# A nanobody against an exposed strand and an aromatic patch

An exposed β-strand offers a binder backbone hydrogen bonds, while neighbouring aromatic rings offer surface to bury. The chemical problem is to engage both while accommodating the charges around them. The target here, a phage protein from Bacillales, posed this problem to a nanobody (VHH).

Target sequence: MERNELWKLRKGWIAGYTEDRELIRRVKRYKKNWHIIADYIKNGRLIGVHFKIPIEQRRAAERMFNTRLSNF

Starting nanobody: QVQLVESGGGSVQAGGSLRLSCAASGQISSVNLLGWFRQAPGKEREGVAALNRRKGILYYADSVKGRFTVSLDNAKNTVYLQMNSLKPEDTALYYCAAGSGPFPRGLEKEGYNYWGQGTQVTVSA

A model of the two together, with the target as the first chain:
């Protein structure tokens, strides 16, 4: 299973899921308008987070997450 | 087919707690997601908290993390939502849902095929 995933949300937004702590730090530092909207918990531990990203920043998201936007 | 019946809604003052229950019946083994959604008047239905039965993963919307806990009693096929530190903005009709949506999308309504009728939660200032 991919550690990072991007998919289209409702009009104008992309979801960015990651389990990579270093990526989370980079997003919080360099992309202040990409907000965490959900936490993912397993065995009492945070395993990943879900960012809400403007569709206009798709290329930046694909580069930072090292993955392509899903067509689902 | 899966049937879902919610209970436990009501009125409470801000800072209070409520526990919602959702009794699931039917072909429950056919779904991997069990979750709670809510809809306030004039707003879209939004995911609140969910669990993936097969992966053991819990999902929490940022707006409720630290305050709400989702859990499952497998013996009773009952999903719970414990809501603590309630705020007026938590006021909504709360729905239990079940489905088979793909892993990281557990708070997206499109991954859910079965829905309860909803139970009202009202939080006054």
């Amino acid at each position: 299973m991919e550690r990072n995933e991007l998919w289209k949300l409702r009009k104008g937004w992309i979801a960015g899921y990651t389990e990579d702590r270093e990526l989370i730090r980079r997003v919080k530092r360099y992309k202040k308008n990409w907000h965490i909207i959900a936490d993912y918990i397993k065995n009492g531990r945070l395993i990943g987070v879900h960012f809400k990203i403007p569709i206009e920043q798709r290329r930046a998201a694909e580069r930072m997450f090292n993955t392509r936007l899903s067509n689902f | 087919q899966v049937q879902l019946v919610e209970s436990g809604g009501g009125s409470v003052q801000a800072g209070g707690s409520l526990r919602l229950s959702c009794a699931a019946s039917g072909q429950i083994s056919s779904v991997n997601l069990l979750g709670w959604f809510r809809q306030a008047p004039g707003k879209e239905r939004e995911g609140v908290a969910a669990l993936n039965r097969r992966k053991g993963i819990l999902y929490y919307a940022d707006s409720v993390k630290g305050r709400f806990t989702v859990s499952l009693d497998n013996a009773k096929n009952t999903v719970y939502l414990q809501m603590n530190s309630l705020k007026p903005e938590d006021t909504a009709l709360y729905y239990c849902a079940a489905g088979s949506g793909p892993f990281p999308r557990g708070l997206e309504k499109e991954g859910y095929n079965y829905w309860g009728q909803g139970t009202q939660v009202t939080v006054s200032a």

All structures and binding outcomes were computer predictions, not measurements. Residues are numbered sequentially along each chain, without an antibody numbering scheme.

In the starting design, the first lead, binder L58, Y60 and D62 made backbone hydrogen bonds to target I41, D39 and I37. The CDR3 loop lay against target W7, Y17 and Y40. Each mutant changed only the binder and was compared with the current lead.

## 1. P104→A

For P104→A, predicted affinity fell relative to the current lead. In CDR3, proline had packed against target E5, W7, Y17 and Y40. Alanine kept the backbone hydrogen bond to Y40 but packed only on W7, suggesting that it was too small for this aromatic patch.

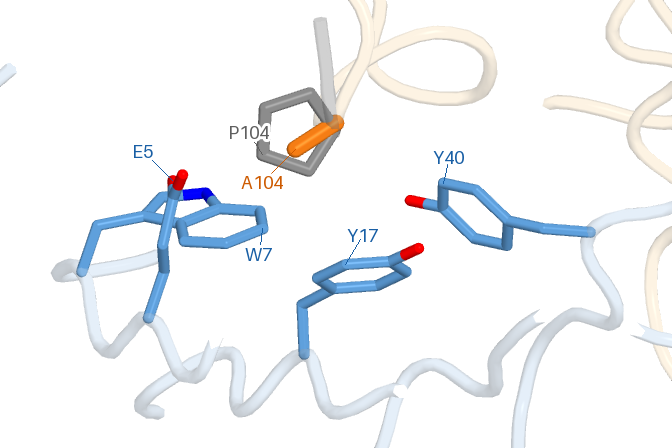
P104→A beside target E5, W7, Y17 and Y40, with the old side chain gray, the new one orange and target residues blue. In every panel, a dashed line is a polar contact in that particular model; the description keeps to bonds found in a majority of the models.

## 2. K55→D + R105→L

With K55→D + R105→L, the complex was predicted to form less readily. In CDR2, aspartate lost the backbone hydrogen bond to target K42. In CDR3, leucine still covered target W7 and F72 but could not supply arginine's salt bridge to E5 or hydrogen bond to S70. Either change could have been responsible.

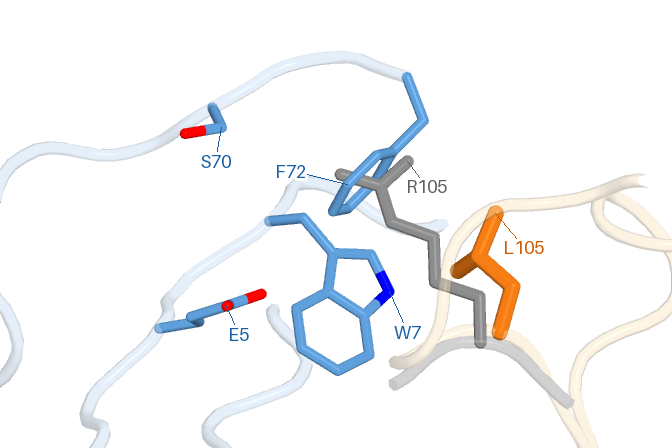
R105→L beside target E5, W7, S70 and F72.

## 3. Y59→H + F103→W

The Y59→H + F103→W mutant was expected to associate less readily than the current lead. Histidine preserved the packing on target Y40. Phenylalanine had touched target M1, Y17 and Y40, whereas tryptophan retained only Y17, perhaps because its larger ring fitted poorly.

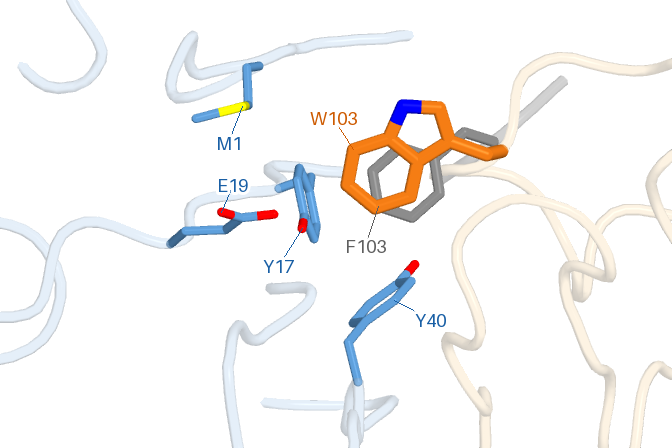
F103→W beside target M1, Y17, E19 and Y40.

## 4. P104→V

The binder carrying P104→V far outperformed the current lead in predicted binding and replaced it. Valine kept the backbone hydrogen bond to target Y40 and packed on W7, Y17 and, newly, F72. Its compact, branched side chain probably suited the space among these rings, even though packing on Y40 lapsed.

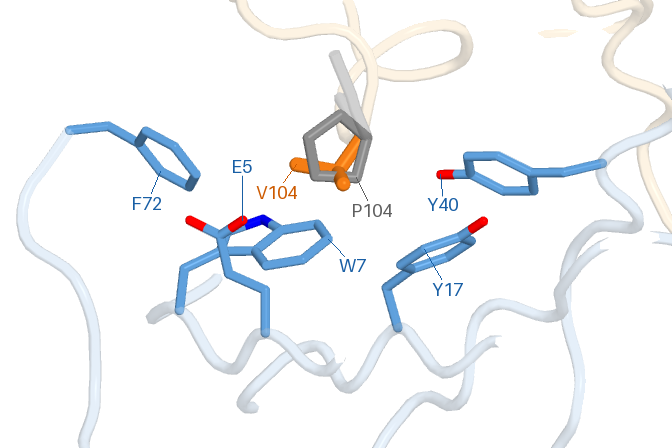
P104→V beside target E5, W7, Y17, Y40 and F72.

## 5. V104→G + E108→V

With V104→G + E108→V, modelled binding deteriorated sharply. No reliable pose emerged, so the new contacts were unknown. Glycine removed the side chain that had lain among the target's aromatics, and valine could not reproduce glutamate's hydrogen bond to target W7.

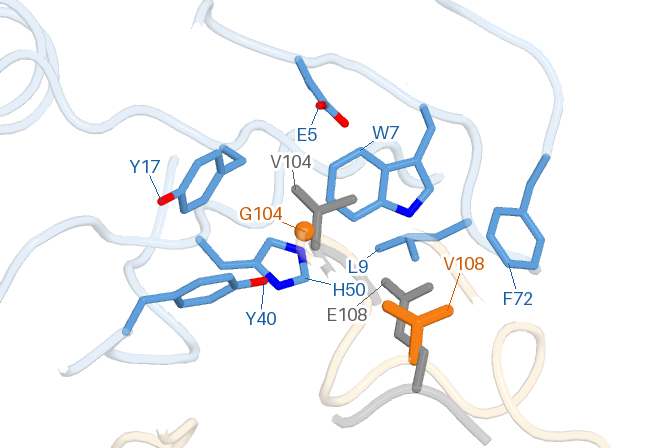
V104→G + E108→V with target W7, Y17, Y40 and F72.

## 6. G56→T + E108→Q

Introduced into the current lead, G56→T + E108→Q produced a loss in predicted binding. Threonine, like glycine, only grazed the target from CDR2. Glutamine gave up the hydrogen bond and packing on target W7, hinting that a carboxylate was the better partner, although the change at 56 may also have contributed.

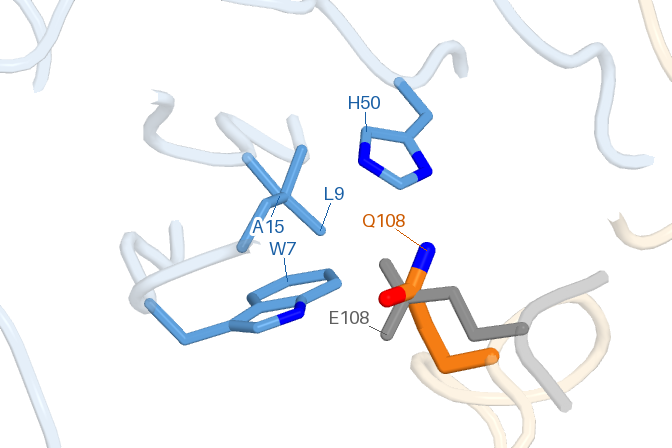
E108→Q beside target W7, L9 and H50.

## 7. V104→L + E108→D

For V104→L + E108→D, computed affinity fell. Leucine added target E5 and Y40 to valine's packing partners, but the shorter aspartate lost its hold on W7, and binder F103 left target Y17. Broader contact at one position did not ensure a better interface.

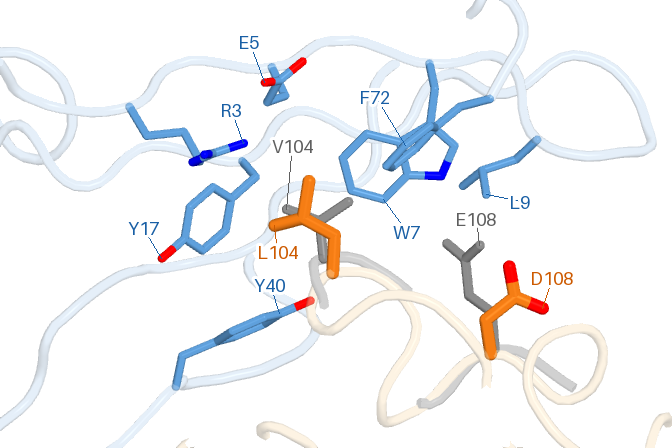
V104→L + E108→D beside target E5, W7, Y17, Y40 and F72.

## 8. L107→M + K109→I

Upon L107→M + K109→I, the modelled complex formed more readily, and this mutant became the current lead. In CDR3, flexible methionine settled against target A38, which leucine had only brushed. Neither residue at 109 made steady contact, though removing lysine may have eased repulsion from target R10, its neighbour in the starting design. The two contributions were not separated.

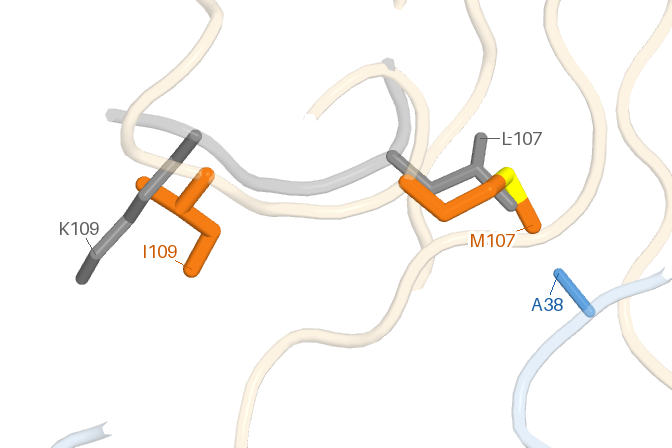
L107→M + K109→I with target A38.

## 9. Y59→F

The Y59→F mutant was predicted to associate less readily than the current lead. Both rings packed on target Y40, so the contacts did not explain why losing the hydroxyl mattered.

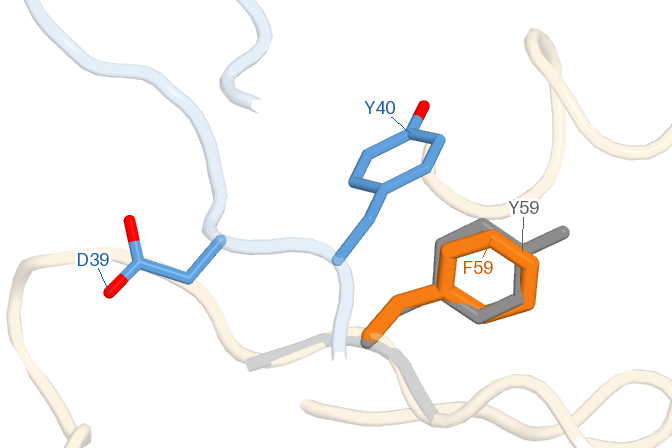
Y59→F beside target D39 and Y40.

## 10. G56→V + F103→L

Carrying G56→V + F103→L, the binder fell far short of the current lead in computed binding. The model found no dependable pose. Leucine removed a ring that had lain against target R3, Y17 and Y40, while valine added bulk to CDR2, and either could have been disruptive.

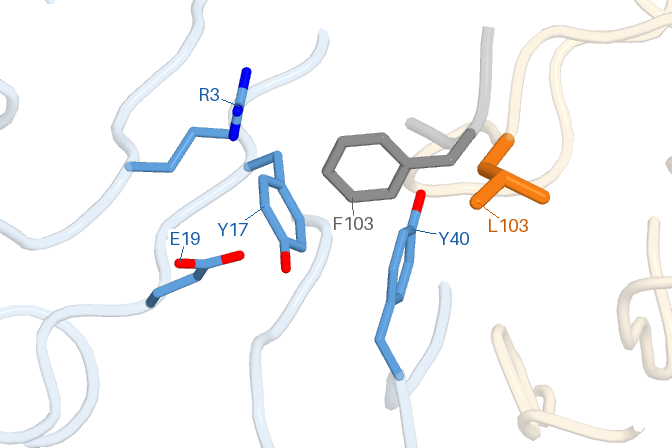
F103→L laid onto the earlier design's pose, beside target R3, Y17, E19 and Y40.

## 11. G56→W

With G56→W, predicted binding deteriorated severely. Tryptophan, like glycine, scarcely reached target I41 and K42. The cause may therefore have lain within the binder, since glycine permits backbone angles that other residues resist.

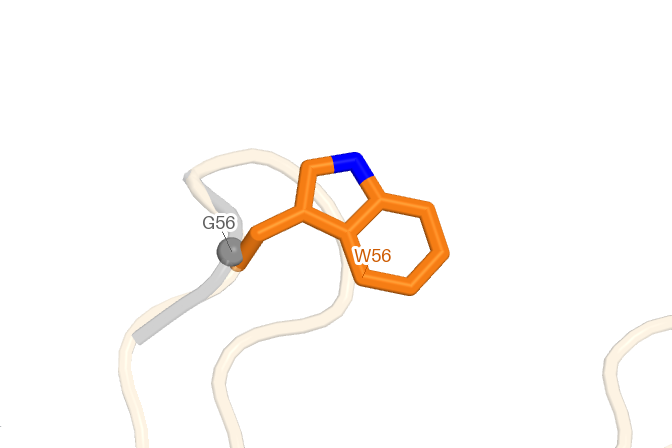
G56→W, with no target residue close enough to be drawn.

## 12. V104→R + E108→D

Placed in the current lead, V104→R + E108→D caused a large loss in modelled binding. Arginine formed salt bridges to target E2 and E5 but abandoned W7 and F72. Aspartate kept the hydrogen bond to W7 without glutamate's packing on W7 and H50. Exposed ion pairs were apparently poor compensation for lost aromatic contact.

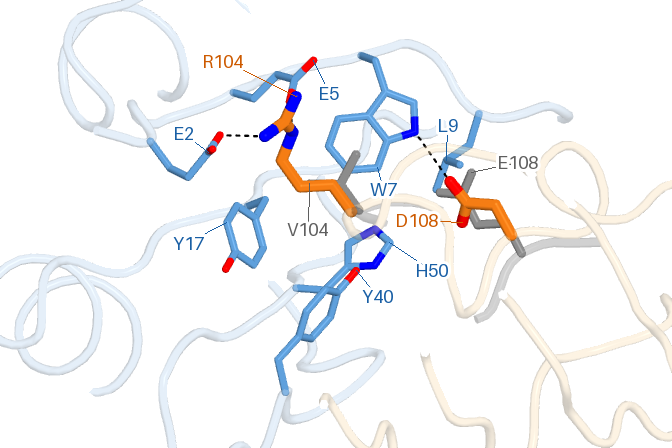
V104→R + E108→D beside target E2, E5, W7, Y17 and H50.

## 13. K55→S + F103→Y

For K55→S + F103→Y, expected affinity dropped. Serine kept the backbone hydrogen bond to target K42, and tyrosine retained phenylalanine's packing while adding hydrogen bonds to target R3 and E19. The contacts left the decline unexplained, although such bonds must repay the cost of displacing water.

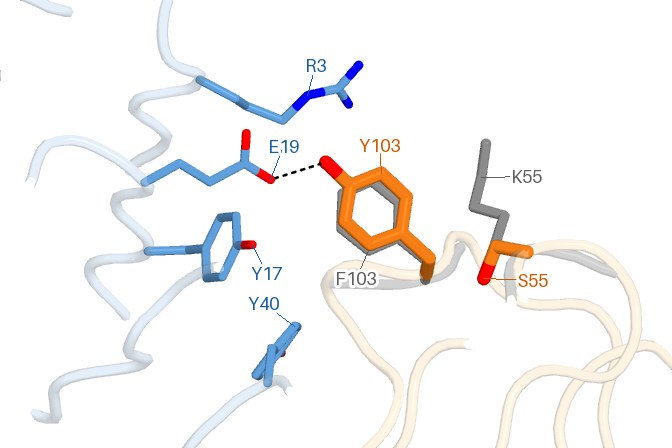
K55→S + F103→Y with target R3, Y17, E19 and Y40.

## 14. G56→Y

Upon G56→Y, the complex was predicted to form far less readily. Tyrosine made only glancing contact with target I41 and K42. As with tryptophan, a large ring gained nothing at the interface and may have distorted CDR2.

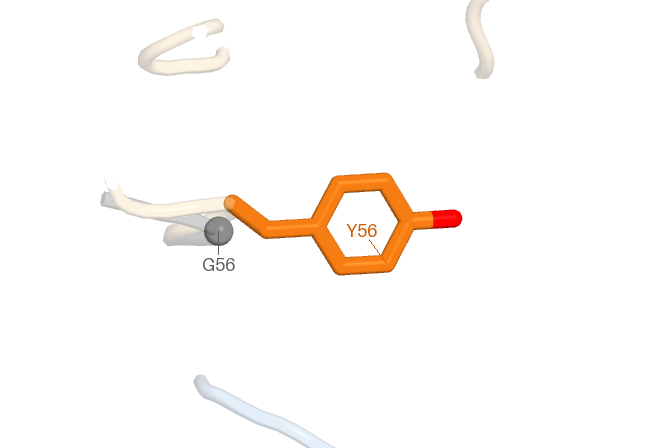
G56→Y, with no target residue near enough to be shown.

## 15. L58→V + V104→Q

The L58→V + V104→Q mutant associated less readily than the current lead in the predictions. Position 58 kept its backbone pairing with target I41. Glutamine hydrogen-bonded to target E5 but lost packing on Y17, consistent with a preference for nonpolar residues at 104, though not proof of it.

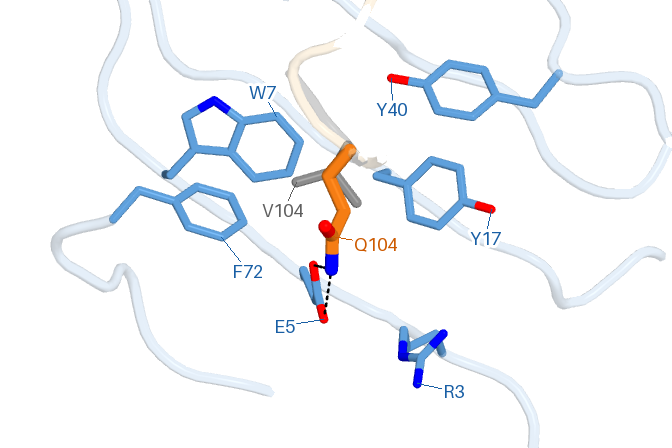
V104→Q beside target E5, W7, Y17, Y40 and F72.

## 16. L58→V + E108→I

The binder with L58→V + E108→I was predicted to underperform the current lead by a wide margin. Backbone pairing with target I41 again survived. Isoleucine packed on target W7 but lost the hydrogen bond to it and the contact with H50, suggesting that 108 needed a hydrogen-bond acceptor.

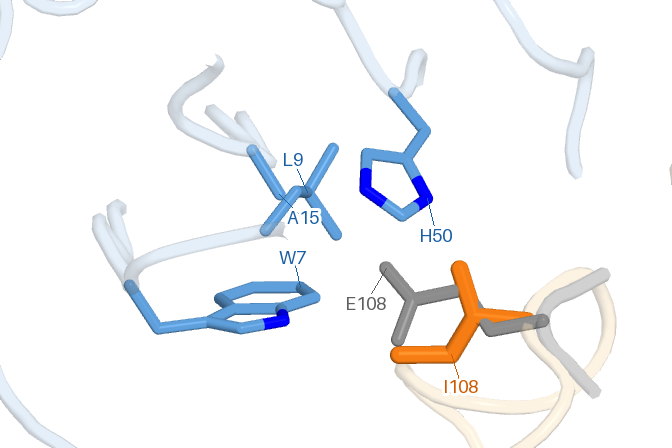
E108→I beside target W7, L9 and H50.

## 17. V104→L + R105→P

With V104→L + R105→P, computed binding worsened greatly. No pose could be assigned with confidence. Leucine had been accommodated in an earlier pose, so suspicion fell on proline, which removed the arginine lying against target F72 and may have bent CDR3 out of shape.

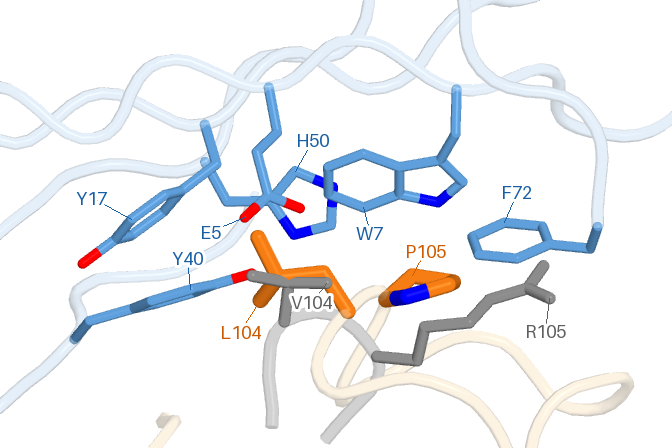
V104→L + R105→P with target W7, Y17, Y40 and F72.

## 18. E108→D + E110→D

Introduced into the current lead, E108→D + E110→D produced a gain in predicted binding, and both changes were kept. Binder D108 held the hydrogen bond to target W7 and exchanged packing on W7 and H50 for L9. Binder D110 preserved the salt bridge to target R10. The shorter acids may have seated the loop more snugly. E108→D had earlier accompanied losses, but always alongside a replacement of V104.

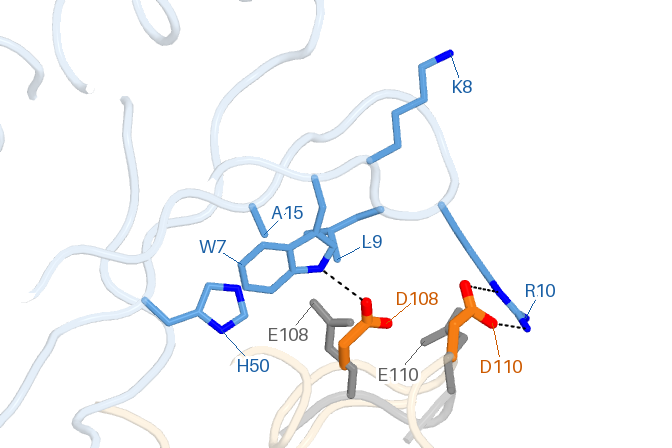
E108→D + E110→D beside target W7, L9, R10 and H50.

## 19. P102→M + F103→I

For P102→M + F103→I, predicted affinity fell steeply. Methionine maintained proline's packing on target F72, but isoleucine lost R3 and Y17 and hardly reached Y40. This suggested that the patch needed a flat ring at 103.

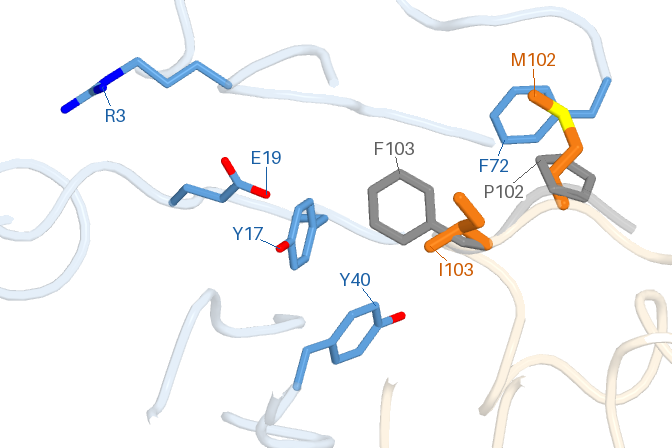
P102→M + F103→I beside target R3, Y17, Y40 and F72.

## What the target asked of a binder

The best design was mutant 18, which carried P104→V + L107→M + K109→I + E108→D + E110→D. Its interface was modelled with confidence, and its predicted binding far exceeded that of the start.

Final nanobody: QVQLVESGGGSVQAGGSLRLSCAASGQISSVNLLGWFRQAPGKEREGVAALNRRKGILYYADSVKGRFTVSLDNAKNTVYLQMNSLKPEDTALYYCAAGSGPFVRGMDIDGYNYWGQGTQVTVSA

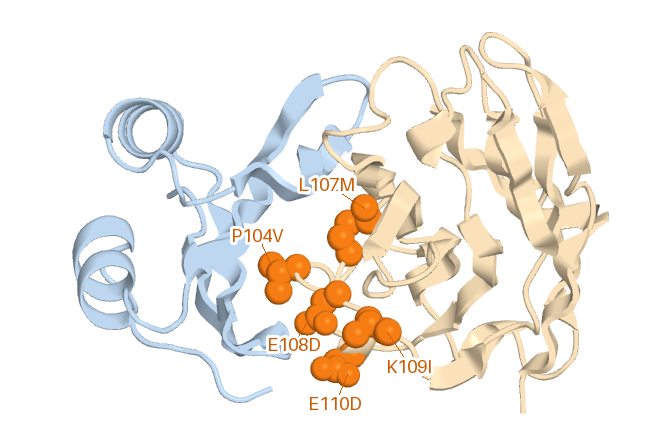
The final complex, with the target pale blue, the binder pale orange and side chains that differ from the start as orange spheres.

Along the target's exposed strand, the predictions favored retaining backbone pairing through binder L58, Y60 and D62, supported by the salt bridge from binder K65 to target D39. They preferred tyrosine at 59, against target Y40, and glycine at 56.

At the patch formed by target W7, Y17, Y40 and F72, they favored a compact, branched nonpolar residue at 104, with valine giving the clearest gain, flanked by F103 and R105. Further along CDR3, they favored methionine at 107 against target A38, isoleucine at 109, and short acids at 108 and 110 for target W7 and R10, though these were tested only in pairs.

The predictions argued against bulk at 56 and alanine at 104. Less directly, from paired changes, they disfavored glycine or long polar residues at 104, replacements for F103, proline at 105 and nonpolar residues at 108.